The target was a DMP19 family protein from Fusobacterium.

Target sequence: MEVTEDLWWKTFEKYGEKFAEAKPNYDNLDEKTQEIGVLFQYELDIYNGGFLQAFCNWGYNSYLLEIKALEKIGANNSKRILEECYSVIVKLENDDRLKELWDIPKYLTVEDEEKLNSLDEEYWEDEDNIMEKMYNFYIK

Starting minibinder: MTFEEKVEISKKIRKLLKKAREEPSIEVYEEVEKEVLELIEKIAPEVRKLAYRKLKKIGEEVKKAQ

Here is the predicted structure of the unmutated complex.
Amino acid sequence: MEVTEDLWWKTFEKYGEKFAEAKPNYDNLDEKTQEIGVLFQYELDIYNGGFLQAFCNWGYNSYLLEIKALEKIGANNSKRILEECYSVIVKLENDDRLKELWDIPKYLTVEDEEKLNSLDEEYWEDEDNIMEKMYNFYIK
Amino acid sequence: MTFEEKVEISKKIRKLLKKAREEPSIEVYEEVEKEVLELIEKIAPEVRKLAYRKLKKIGEEVKKAQ
């Protein structure tokens, strides 16, 4: 049986809500809620505006949680792609021009933006089938 | 709006912005600006912010090249 987007939302939405309520202190959540919550929120943001949206919304600690959660559910292609996305922006990590994370796009070169766009498109192909991997790991 | 619908709008916006960069003229920019502004009304506010910033940056670069 294929996991539809509607089933996925119904199954995991509450975890995403708890993750958002805990922002930025995700350590206040139990491990399962951190994992499902970050996976849920990254899917929403990446499909809406790409990796930059997710990272700027949720911060560095969320990126670490996402990478660990993707590995845990076996989504290693998606994990690799997001690691490549982070490698593009890591040079700005301690840049004094950043007053907030949403300043990051201002200081990316055209080449940086094109690389991130290409990686987003690869992520959207969803080779791992993240919705199915989440359902199988946490529900079945 | 489904994930697929969101992706298609994002792809259209990215393609338009790329065109404006690669064909830097006031005429192309104004056409791209019009189309991007129409598309971003269909998407979430945070994506609007990102797309708008990119659009303005391209506009400044195109006007400087004139």

All structures and effects described here were predicted, and none was measured.

## Mutant 1

Scoring F3K+V7I+E46N+V47I suggested poorer binding than for the parent, the starting design. In binder helix 1, Phe3 had nestled against target Trp8, Leu44, Tyr47 and Met131, and Val7 against Tyr47 and Trp124. Binder loop residues Glu46 and Val47 had touched target Trp102 and Asn48, respectively. Lysine may have suited the largely hydrophobic Phe3 site poorly, but the mutant could not be placed reliably.

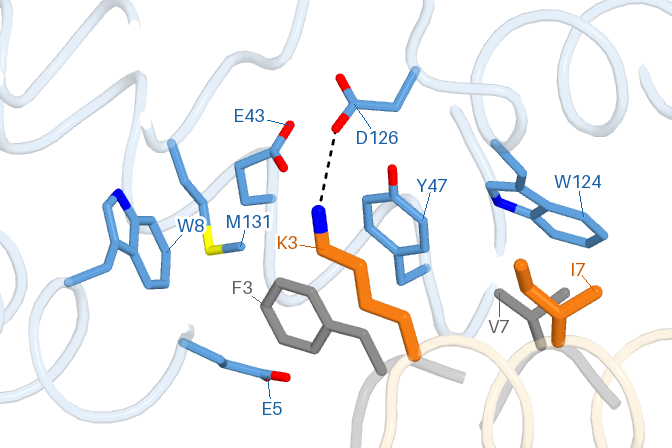
F3K and V7I near target Trp8, Tyr47 and Trp124, with old side chains gray, new ones orange and target residues blue. Here and below, any dashes link polar atoms that lie close in one sampled model; only those that persist from model to model count as bonds in the text.

## Mutant 2

T2Y+F3W+V7F+E46Q, modelled in the parent, seemed unfavorable to binding. Binder Thr2 had only grazed target Glu5, and E46Q removed a charge beside target Trp102. The larger aromatic side chains may have crowded the surface around target Tyr47, although no dependable complex was obtained.

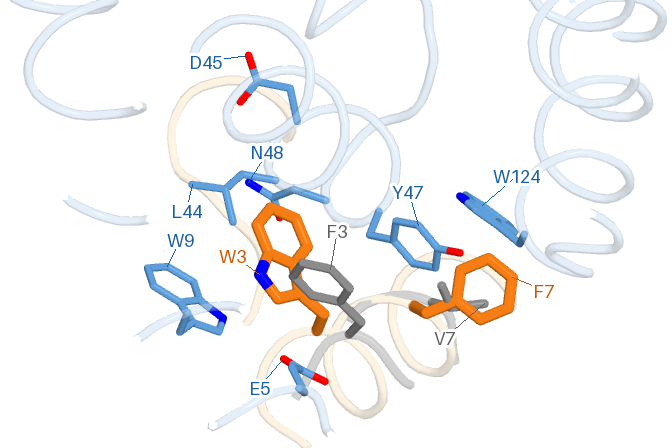
F3W and V7F superposed on the parent's pose, near target Glu5, Tyr47 and Trp124.

## Mutant 3

Checked in silico, F3W+E46Y looked like a downgrade. It enlarged the ring facing target Leu44 and Met131 and put an aromatic residue beside target Trp102. The binding mode was uncertain, and neither substitution could be singled out.

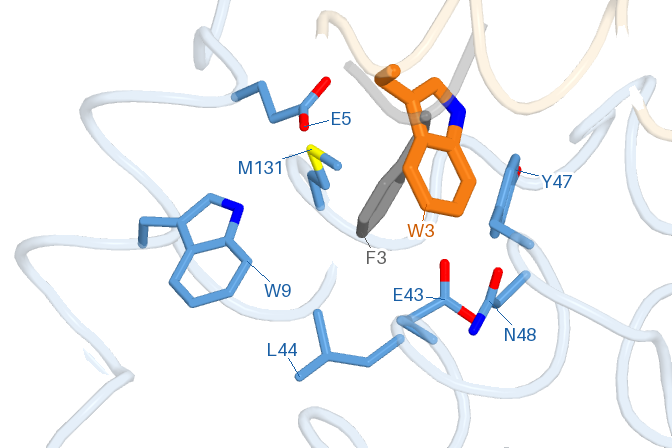
F3W superposed on the parent's pose, near target Leu44, Tyr47 and Met131.

## Mutant 4

Scoring V7F+K57R predicted weaker binding. Lys57, in binder helix 3, had hydrogen-bonded to the backbone of target Leu108. Arginine retained the charge and could donate similar bonds, whereas V7F added considerable bulk, but the new contacts could not be established.

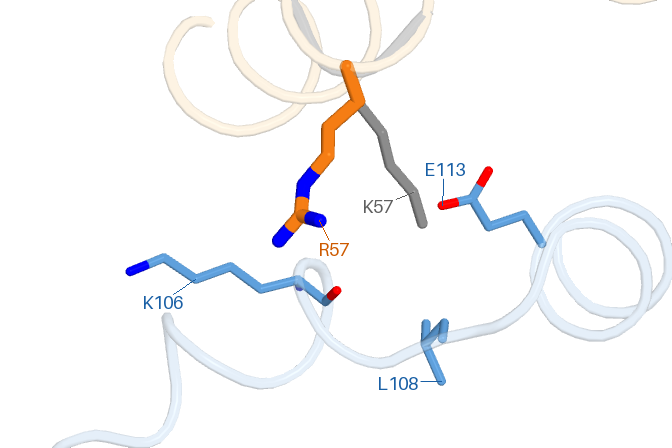
K57R superposed on the parent's pose, near target Lys106, Leu108 and Glu113.

## Mutant 5

K6E+R14E+K18Y+K49Q appeared to impair predicted binding. Binder Lys6 and Lys49 had rested on target Asn48 and Trp102, and binder Lys18 had skimmed target Glu114. Binder Arg14 had formed a salt bridge with target Asp120, which glutamate would be expected to repel. Every substitution removed a positive charge, a plausible cost against this acidic surface, though no reliable pose confirmed it.

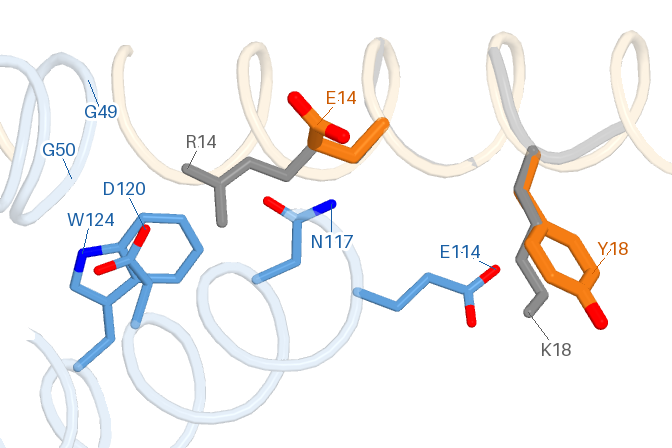
R14E and K18Y superposed on the parent's pose, near target Glu114, Asp120 and Trp124.

## Mutant 6

In silico, K11D+A44I looked inferior to the parent. Binder Lys11 had lain against target Trp124, while binder loop residue Ala44 scarcely reached target Asn48. The mutant's placement was unresolved, but a short, acidic aspartate may have lost that packing and repelled nearby target Glu121.

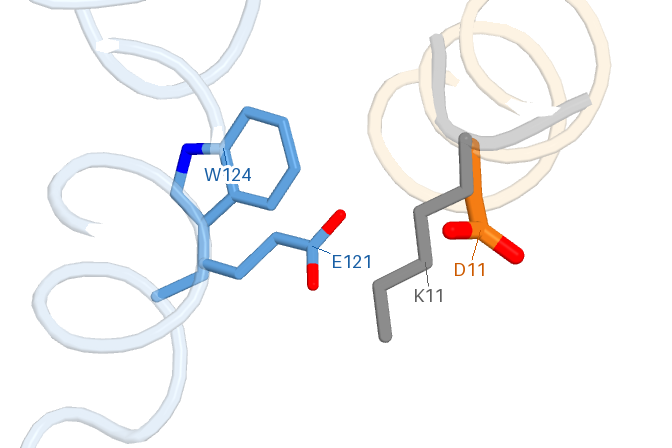
K11D superposed on the parent's pose, near target Glu121 and Trp124.

## Mutant 7

Scoring K54L alone suggested poorer binding. Lys54, in binder helix 3, had made only marginal contact with target Glu113 and Asn117, and the mutant gave no trustworthy complex. These contacts did not explain the result.

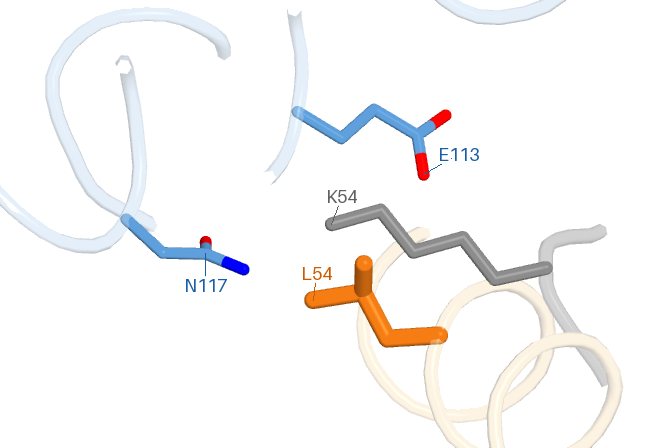
K54L near target Glu113 and Asn117.

## Mutant 8

V7F alone, modelled in the parent, seemed detrimental to binding. The compact valine had fitted against target Tyr47 and Trp124, where a phenyl ring may have lacked room, although its position was uncertain. This substitution may also have contributed in mutants 2 and 4. The starting design remained the parent.

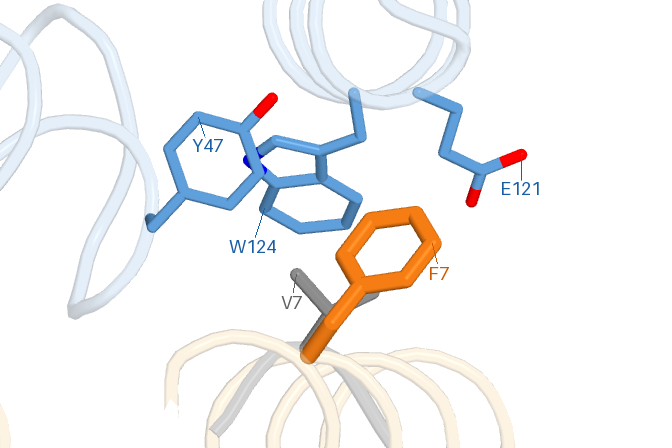
V7F superposed on the parent's pose, near target Tyr47, Glu121 and Trp124.

## Mutant 9

Checked in silico, F3R+R14K looked like a large upgrade and became the parent. Binder Arg3 gave up most of the phenylalanine's packing, retaining target Tyr47, and formed a salt bridge with target Asp126. Binder Lys14 kept the bridge to target Asp120 and added a hydrogen bond to the Asn117 backbone.

Elsewhere, binder Glu46 gained a backbone hydrogen bond with target Gln53, and binder Lys49 paired with target Glu100, while binder Lys6 and Leu50 left target Asn48 and Pro105. The gain could not be assigned to either substitution alone.

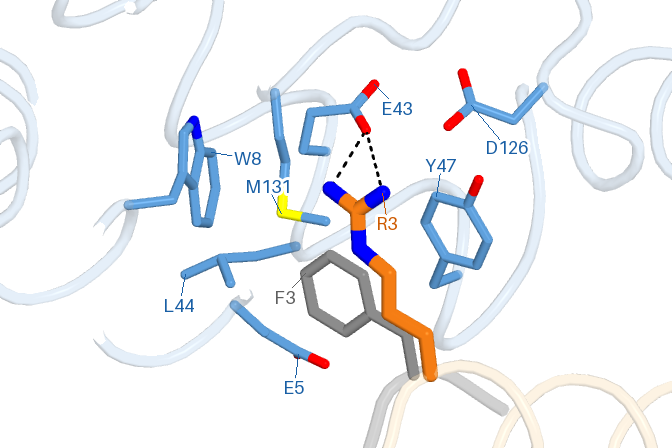
F3R near target Trp8, Tyr47, Asp126 and Met131.

## Mutant 10

Scoring R21N+I43T predicted much poorer binding. Arg21, in binder helix 1, had lain on target Val110 and paired with Glu113, and binder loop residue Ile43 had touched target Asn48. Asparagine could not preserve the salt bridge, and threonine offered less nonpolar surface. Either might have mattered, as no credible pose emerged.

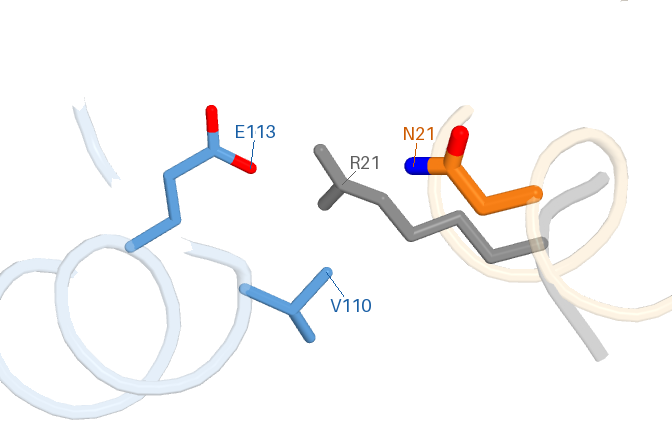
R21N near target Val110 and Glu113.

## Mutant 11

V47D seemed to favor modelled binding and was carried forward. The aspartate kept this binder loop against target Asn48, despite lying near the like charge of target Asp45. Binder Leu50 gained packing against target Gly49 and Pro105. Binder Glu46 no longer lay close to Asp45, and its hydrogen bond to target Gln53 was lost, as was that from binder Lys14 to the target Asn117 backbone. The benefit may therefore have been indirect, through better seating of helix 3.

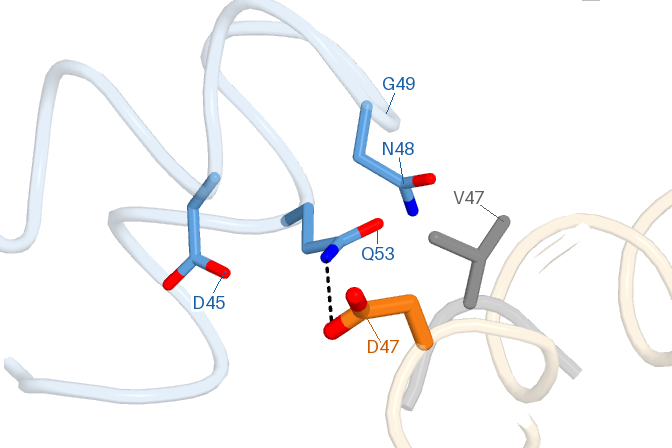
V47D near target Asp45, Asn48, Gly49 and Gln53.

## Mutant 12

Evaluated in silico, S10T looked like a severe downgrade. Both residues, in binder helix 1, hydrogen-bonded to the target Asn48 backbone and touched target Trp124, but binder Leu50 lost contact with target Gly49. The added methyl group may have disturbed a close fit, though so small a contact change hardly explained the size of the effect.

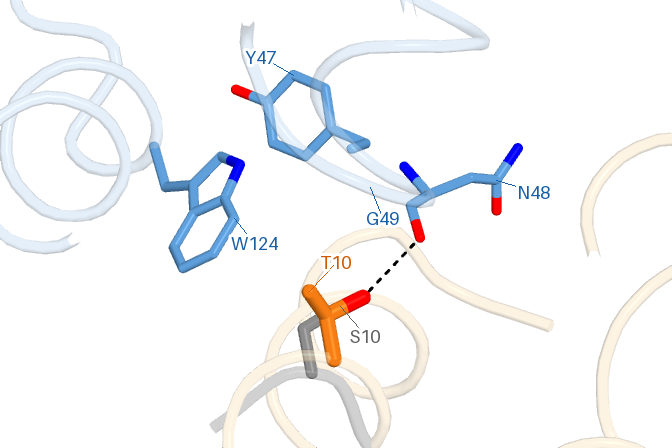
S10T near target Tyr47, Asn48, Gly49 and Trp124.

## Mutant 13

Scoring R3F+K54L suggested better binding, and both substitutions were kept. Binder Arg3 had formed salt bridges with target Glu43 and Asp126 and a hydrogen bond with Tyr47. Phenylalanine exchanged these for broader packing, adding target Trp8 and Leu44, and a backbone hydrogen bond with Glu5. Binder Leu54 only brushed target Glu113. Since K54L had fared poorly alone, the restored packing was the likelier cause, although that earlier test used a different parent.

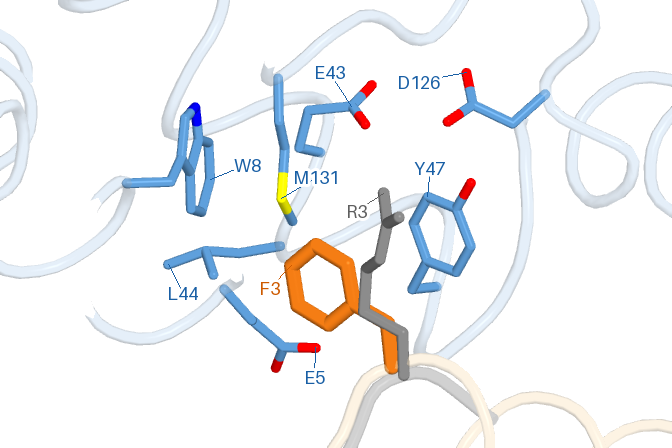
R3F near target Trp8, Leu44, Tyr47 and Met131.

## Mutant 14

K6I+I43N+K49W+R53N, modelled in the parent, seemed highly unfavorable to binding. Binder Ile6 touched target Tyr47 as well as Asn48, binder Trp49 stayed on target Trp102, and position 43 made no stable contact before or after. Binder Asn53 lost the arginine's salt bridge to target Glu100 and its hydrogen bond to the Trp102 backbone. These losses, and reduced packing by binder Phe3 and Lys11, may have outweighed hydrogen bonds gained elsewhere.

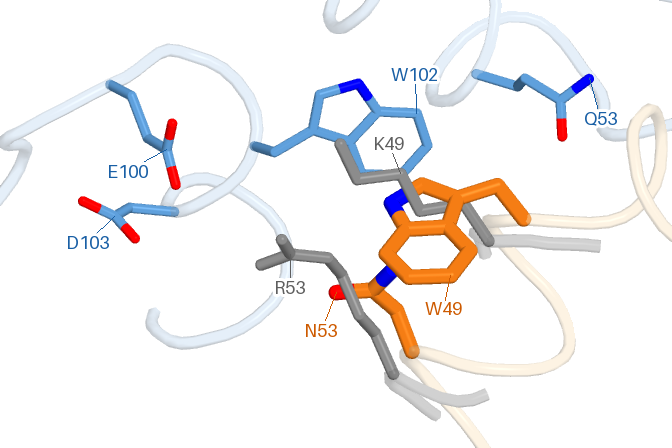
R53N and K49W near target Gln53, Glu100 and Trp102.

## Mutant 15

Checked in silico, K11R+R21N+D47H+K57T looked far worse than the parent. Binder Arg21 and Lys57 had both paired with target Glu113, which their neutral replacements could not do. Binder Asp47 had hydrogen-bonded to target Asn48 and Gln53, and binder Lys11 had lain along target Glu121 and Trp124. Loss of the salt bridges was a plausible cause, but the mutant's geometry was undetermined.

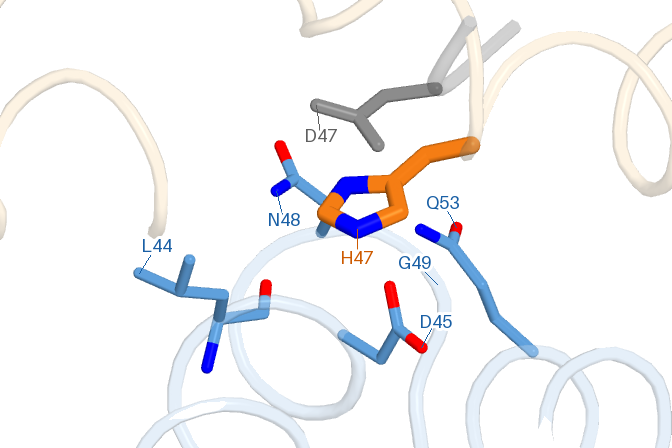
D47H superposed on the parent's pose, near target Asp45, Asn48 and Gln53.

## Mutant 16

Scoring K14R predicted much weaker binding. Binder Lys14 had engaged target Asn117 and Asp120. The mutant adopted a different pose, with Arg14 instead pairing with target Glu43 and resting on Tyr47. Because arginine had reached Asp120 in the starting design, the loss probably reflected this repositioning more than an inability to fit.

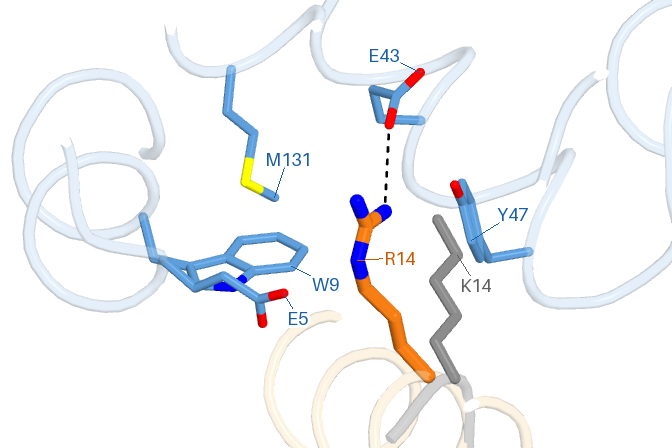
K14R near target Glu43 and Tyr47, with the parent superposed on the mutant's pose.

## Mutant 17

K14R+P24K appeared strongly unfavorable to computed binding. The pose again changed, bringing binder Arg14 to target Glu43 and Tyr47. Binder loop position 24 had no persistent target contact as proline or lysine, and P24K did not rescue K14R.

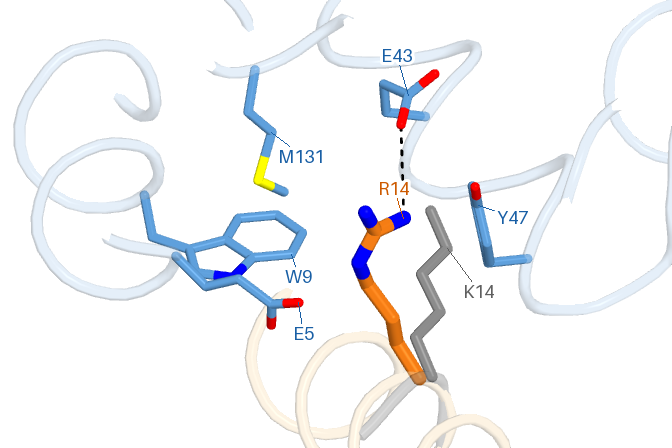
K14R near target Glu43, Tyr47 and Met131, with the parent superposed on this mutant's pose.

## Mutant 18

Checked in silico, K14R+P24K+R53M+K56E looked like an upgrade and was retained. Binder Arg14 paired with target Asp120, hydrogen-bonded to Asn117 and lay against Trp124. Binder Met53 traded the arginine's polar bonds for packing across target Trp102, Pro105 and Lys106, and binder Lys18 gained a salt bridge with target Glu114. Binder Lys24 and Glu56 made no lasting contact.

Only R53M+K56E distinguished this mutant from mutant 17, so that pair accounted for the reversal. A neutral methionine beside target Lys106 may have steadied helix 3, but its effect was not separated from that of K56E.

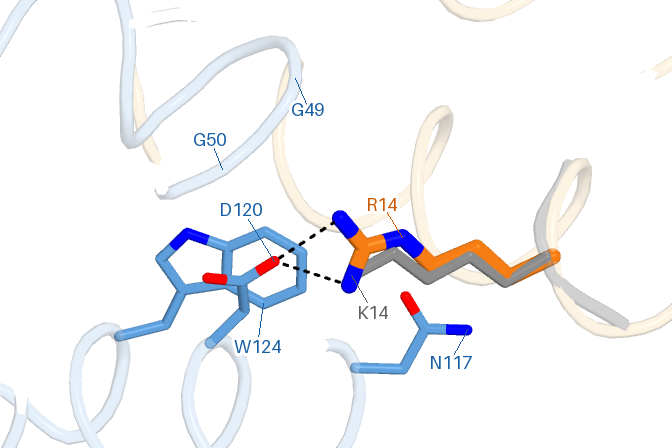
K14R near target Asn117, Asp120 and Trp124.

## Final design and target preferences

Mutant 18 was the best design overall. It had a confidently modelled interface and was predicted to bind far better than the starting design, from which it differed by P24K+V47D+R53M+K54L+K56E.

Final sequence: MTFEEKVEISKKIRKLLKKAREEKSIEVYEEVEKEVLELIEKIAPEDRKLAYMLLEKIGEEVKKAQ

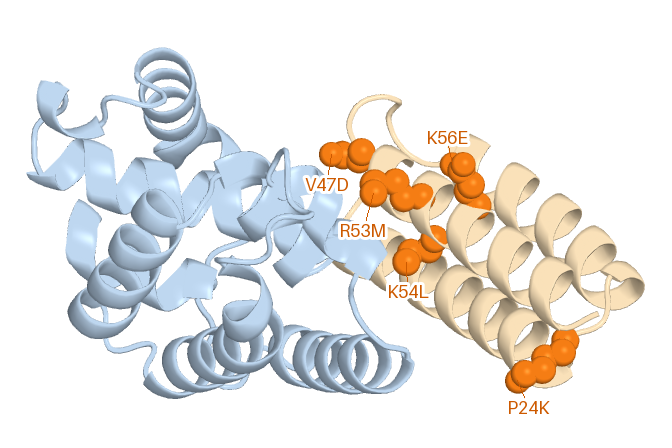
The final complex, with the target pale blue, the binder pale orange and side chains differing from the start as orange spheres.

In binder helix 1, the predictions favored phenylalanine at position 3 against target Trp8, Leu44, Tyr47 and Met131, although arginine was also accommodated through neighboring acids. Small residues suited the surface around target Tyr47, Asn48 and Trp124, with valine at position 7 and serine at position 10. Long, basic side chains followed: binder Lys11 lay along target Glu121 and Trp124, while Arg14, Lys18 and Arg21 paired with target Asp120, Glu114 and Glu113. The choice of lysine or arginine at position 14 depended on the rest of the sequence.

In the binder loop and helix 3, the predictions favored a hydrogen-bonding Asp47 beside target Asn48 and Gln53, nonpolar Leu50 and Met53 against target Trp102 and Pro105, and a basic Lys57 reaching target Glu113 and the nearby backbone. They disfavored extra bulk at positions 7 and 10. On the weaker evidence of combined substitutions, they also disfavored tryptophan at position 3 and removal of the positive charges facing target Glu113 and Asp120.